Binder design against a molybdopterin synthase sulfur carrier subunit

The target is the molybdopterin synthase sulfur carrier subunit from Pirellulaceae.

Target sequence: MSATVSMQILLFAGVRDAAGCDVVEVTVDPPATAAMLIDAVAAQVPAAAPLIGVSRLAVDGRYVAGDHIVEPGDAELALIPPVSGG

Starting minibinder sequence: SDLSPEDEERFEEYAAILGDPIREASRATGRSKAVIKRVFRKAFVILAKKGIYSFRKFRSVAMNLVRNEL

Modelled complex:
Amino acid sequence: MSATVSMQILLFAGVRDAAGCDVVEVTVDPPATAAMLIDAVAAQVPAAAPLIGVSRLAVDGRYVAGDHIVEPGDAELALIPPVSGG
Amino acid sequence: SDLSPEDEERFEEYAAILGDPIREASRATGRSKAVIKRVFRKAFVILAKKGIYSFRKFRSVAMNLVRNEL
């Protein structure tokens, strides 16, 4: 019953503003997909859930698809909302 | 050019993601956003040469260069 992993996810732009913090820690059952991690962030930061829902996960600075499996470790995870101008 | 075409595109994405820090640095230093972005590009080049693409490290190096050069 204790097979979960915790990951820290950096927050930027409007998600950071709505959350009031630069980073959130989420706990999920492995294997952790990007979609699961995004959903976990939205659950912890309900005030930003609509914006989180249109955000993308970056792993070591590279965007990944929702079904991408994120391995536990030292990889940098960042949640990136749509940016203005684009 | 000191960046590959792929890394040039990556830099433009990173600068867009860090739009708020660039605007705040522009306000704090009195320099244009274009000047701030050039300093951020220097930071990106330093890290890209080391194979480092971390957003946290990029922001840290970029803000240090703003502080020290502007």

Every structure and binding effect described here is predicted by computation rather than measured.

What does Y53F/S54D do to the starting binder? Predicted affinity falls. Binder loop residue S54 hydrogen-bonds to target E76, while Y53 grazes target D60 and G61. The variant cannot be placed reliably, possibly because aspartate repels E76.

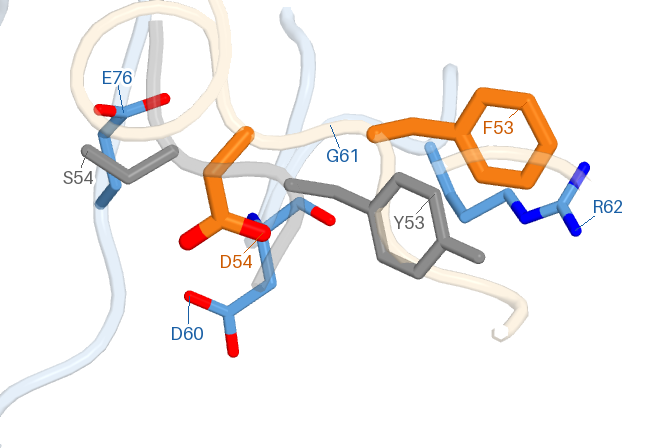
Y53F/S54D near target D60, G61, R62 and E76, with old side chains gray, new ones orange and target residues blue. Only one of the repeated predictions is pictured each time, with dashes for its possible hydrogen bonds; only those that persist from model to model count as bonds in the text.

How does R10T/F55N fare? It scores below the parent sequence, the best design so far, and its docking is uncertain. Threonine removes a positive charge near target R62, but asparagine replaces a helix 3 ring nestled against target F12, G61, A78 and I80. That hydrophobic loss may outweigh any relief.

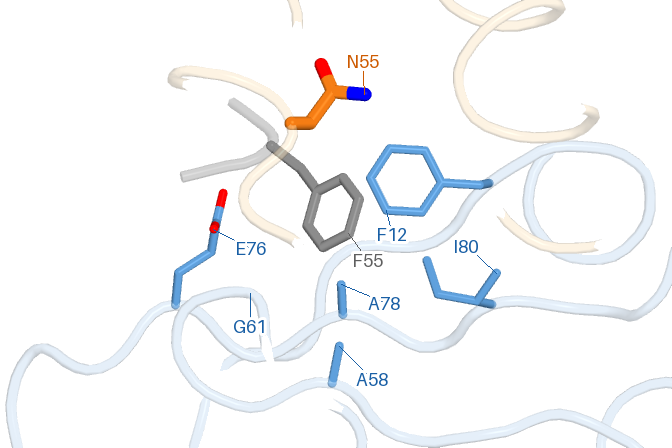
F55N amid target F12, A58, G61, E76, A78 and I80.

What follows from S54N/R59Y? The pair is predicted to be harmful. It removes a like charge near target R16 but alters the serine bonded to target E76. No dependable complex emerges to show which change matters.

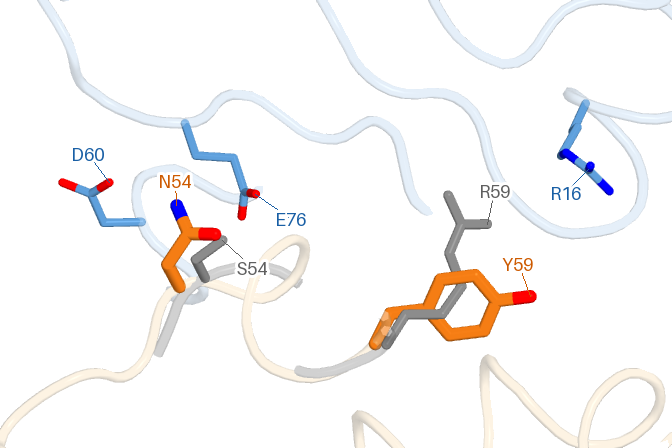
S54N/R59Y laid onto the parent sequence's pose, beside target R16, D60 and E76.

And R10H/S54Y? It underperforms in silico, with no settled binding position. Histidine reduces the charge near target R62, while tyrosine adds bulk beside target E76. The serine's small size may suit this spot, though it is never changed alone.

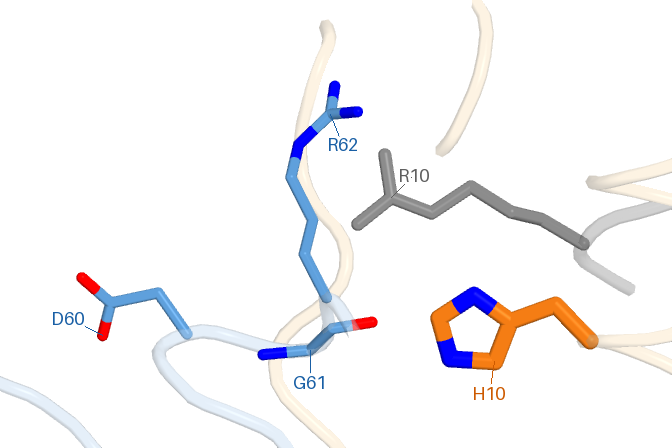
R10H near target D60, G61 and R62.

What happens with I17L/L18R/D20E/F55Y? The set is predicted to diminish binding, and leaves the placement unclear. In the parent sequence, I17 and L18 of helix 1 join F55 around target F12. Adding a charge and a hydroxyl plausibly disturbs this greasy cluster.

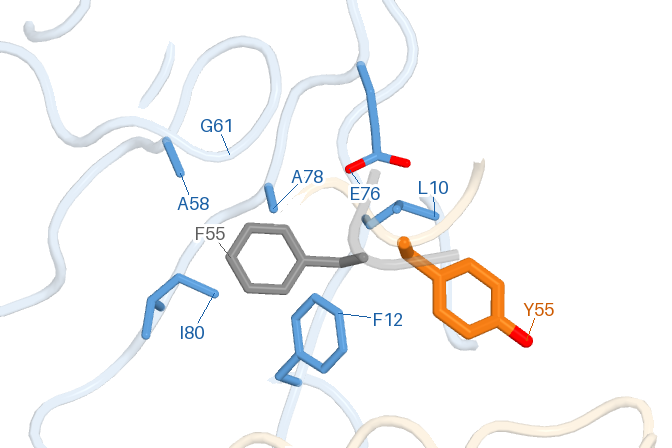
F55Y with target residues including L10, F12, A78 and I80.

How does Y14W/A16R/L18Y/P21Y compare? Predicted affinity rises, and this becomes the parent sequence. W14 gives up a hydrogen bond to the target G61 backbone, but binder R16 lies along target V83 and G85, where alanine only brushed V83. Y18 stays against target F12. Y21, unlike proline, rests against and hydrogen-bonds to target R16. Salt bridges also appear from binder E24 to target R16 and from binder R59 to target D22. The broader interface may explain the gain, but no single change can be credited.

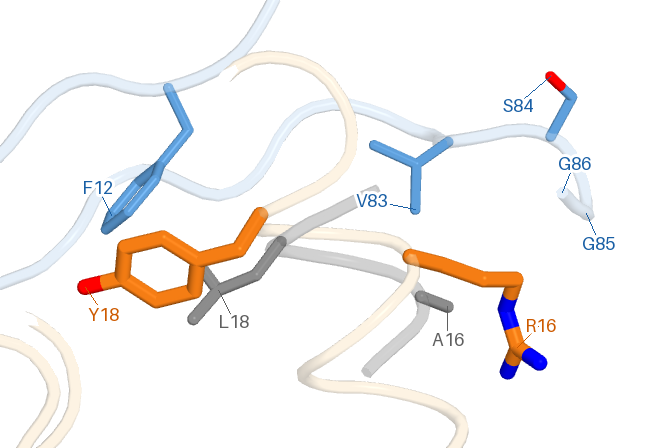
A16R and L18Y beside target F12 and V83 through G86.

What is the effect of D20P? Predicted affinity falls sharply, and no reliable complex remains. Although close to target D17, binder D20 now forms a salt bridge with target R16. Proline cannot supply that charge and may also distort helix 1.

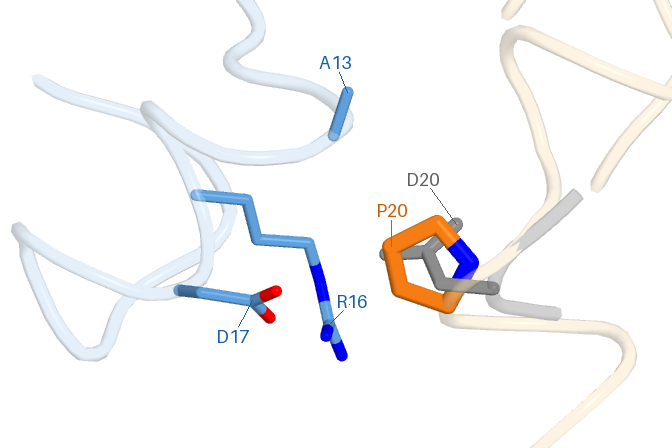
D20P near target A13, R16 and D17.

Where does F40W leave the design? It outperforms the parent sequence in silico and is kept. Neither ring at this helix 2 position steadily touches the target, although binder W14 settles more closely against target G61. Any benefit is presumably indirect.

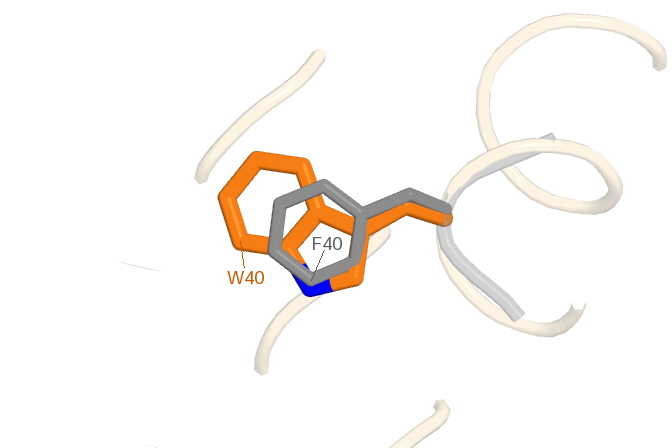
F40W, with no target residue close enough to draw.

What comes of E13Q/Y18L/Y53F/N64R? It scores below the parent sequence. Q13 retains the hydrogen bond to target Y63 but loses the glutamate's snug fit against it, a possible cost. L18 still meets target F12, F53 only skims target D60, and binder position 64 stays off the interface.

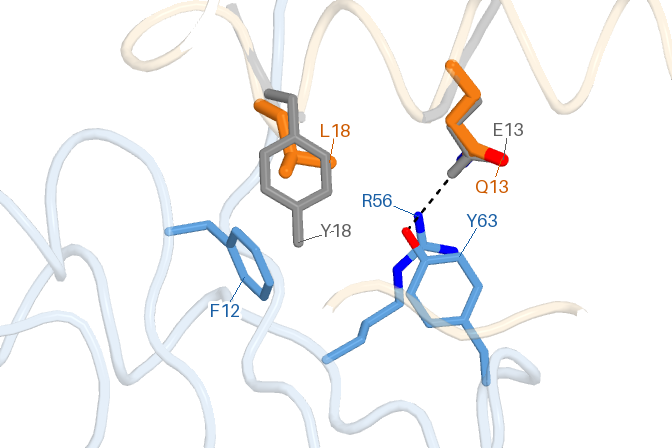
E13Q and Y18L with target F12, R56 and Y63.

How does R16M/E24R/F55I/R56F perform? It is predicted to be very harmful, with no trustworthy placement. In the parent sequence, R16 lies against target S84 and G85, E24 has no steady partner, and the backbones of F55 and R56 bond to target E76. Losing the F55 ring from the hydrophobic patch is one plausible cause.

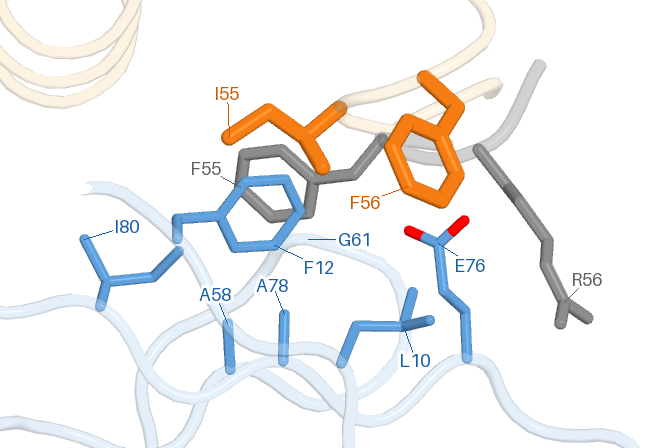
F55I and R56F with target residues including L10, F12, E76 and I80.

What about Y21Q/S54R? It is predicted to diminish binding greatly. Q21 only grazes target R16, which tyrosine held through close contact and a hydrogen bond. R54 trades the serine's bond to target E76 for one to the target D74 backbone. Binder R10 gains contacts, but I17 leaves target F12 and meets target Y63. The new interactions apparently cannot replace the old.

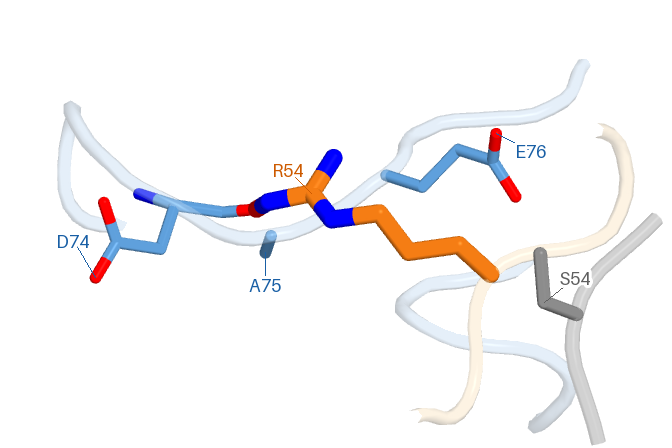
S54R beside target D74, A75 and E76.

What does V35E/I36V bring? It is predicted to boost binding, and both changes join the parent sequence. These helix 2 positions have no steady target contact before or after, so the contacts do not explain the gain.

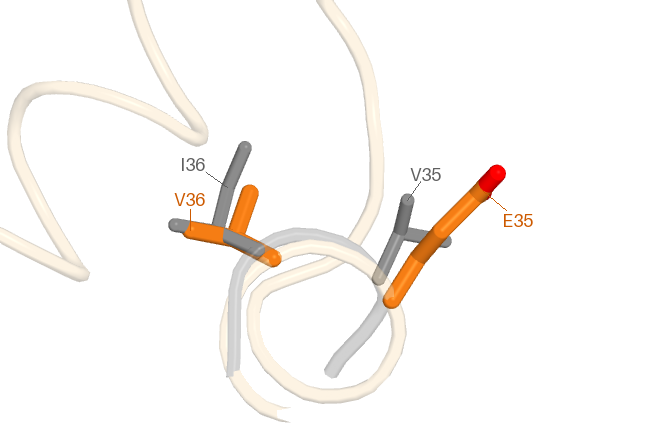
V35E/I36V, with no target residue near enough to show.

How does the design respond to R56E? Predicted affinity drops steeply. Glutamate keeps the arginine's contact with target L10 and its backbone bond to target E76, yet binder D20 loses its salt bridge to target R16. A negative charge may be unwelcome so near the acidic E76.

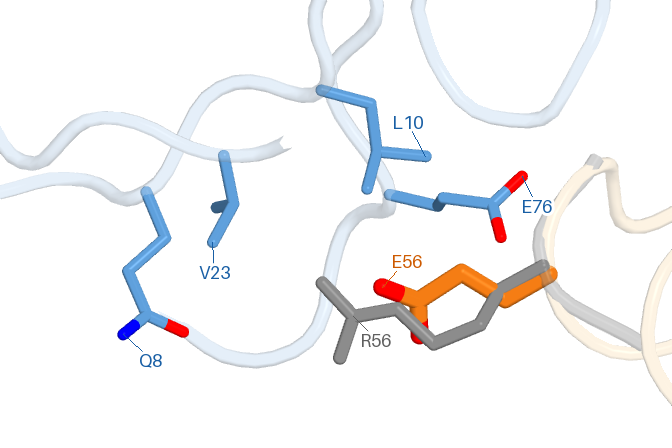
R56E among target Q8, L10, V23 and E76.

What results from R10L/I17T/Y18F/Y21E? It scores far below the parent sequence. T17 hydrogen-bonds to target Y63 but loses target F12, which F18 still touches. E21 forms a salt bridge with target R16 as binder D20 loses its own, and binder E13 loses its bond to Y63. Although F55 gains contacts, trading nonpolar surface for polar groups seems costly here.

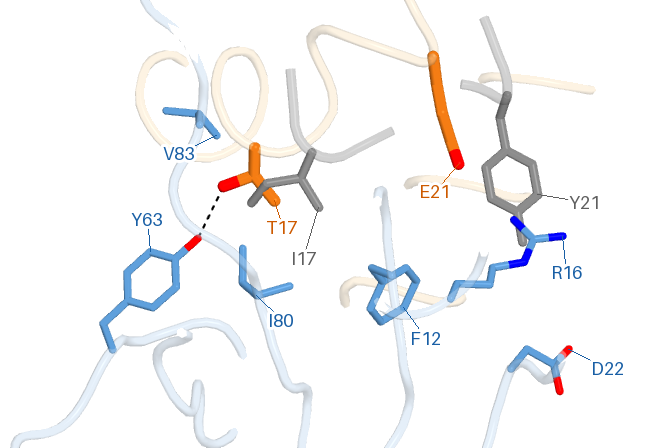
I17T and Y21E with target residues including F12, R16, Y63 and I80.

Where does R16A/Y18F land? It is predicted to be harmless, scoring about the same, and the parent sequence stays. F18 still meets target F12, while A16 gives up target G85 and merely brushes target V83. Binder E24 gains a salt bridge to target R16, E13 loses one to target R56, and W14 eases off target G61. The binder's R16 side chain and Y18 hydroxyl appear dispensable, at least together.

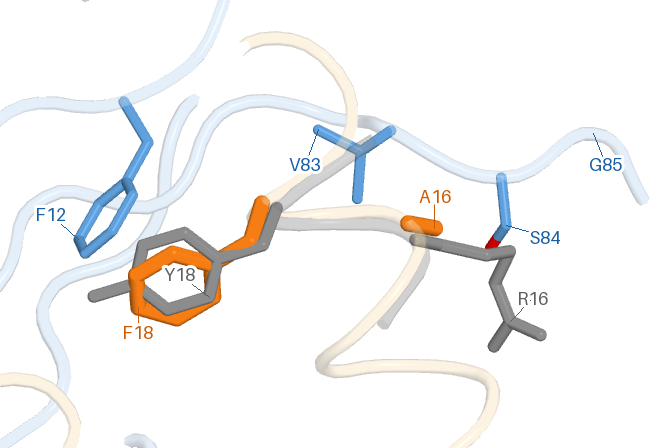
R16A/Y18F near target F12, V83, S84 and G85.

What does E13T/I17W/Y53N/F55Y do? It underperforms heavily in silico. W17 spreads over more of the target, and Y55 adds hydrogen bonds to the target backbone from E76 to A78. However, Y55 leaves target F12 and I80, T13 loses target R56 and Y63, and N53 loses a faint contact. Which contacts form may matter more than how many.

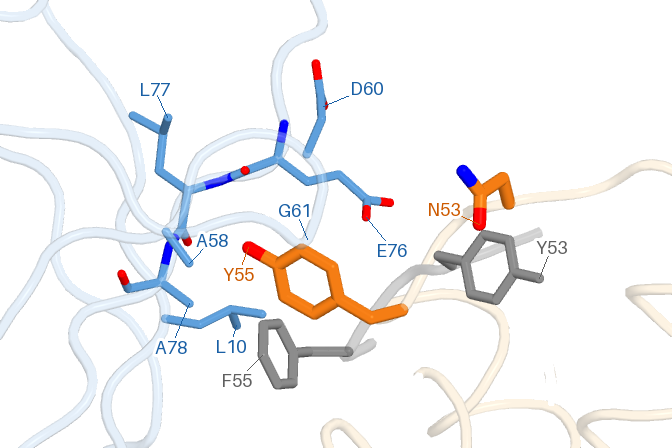
F55Y and Y53N with target residues including D60, G61, E76, L77 and A78.

The best design carries Y14W/A16R/L18Y/P21Y, F40W and V35E/I36V. It scores far above the start, and its interface is predicted with confidence.

Final sequence: SDLSPEDEERFEEWARIYGDYIREASRATGRSKAEVKRVWRKAFVILAKKGIYSFRKFRSVAMNLVRNEL

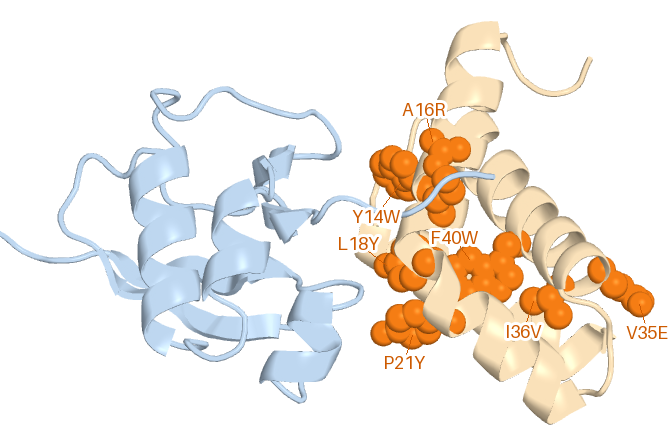
The final complex, with the target pale blue, the binder pale orange and side chains that differ from the start as orange spheres.

The predictions favor a hydrophobic center, with binder I17 and F55 against target F12 and I80. Binder position 18 also covers F12, and either tyrosine or phenylalanine seems suitable there. Around this center, they favor binder E13 facing target R56 and Y63, acidic D20 and aromatic Y21 holding target R16, and R59 pairing with target D22. Near target E76, they favor a small hydrogen-bond donor at binder position 54 and arginine at 56. They also prefer W40 and the E35/V36 pair in helix 2, away from the interface.

The clearest things to avoid in the binder are proline at 20 and glutamate at 56, each tested alone. Combined changes suggest, less firmly, avoiding replacements for E13, I17, Y21, S54 or F55, even when the new side chain offers extra contacts.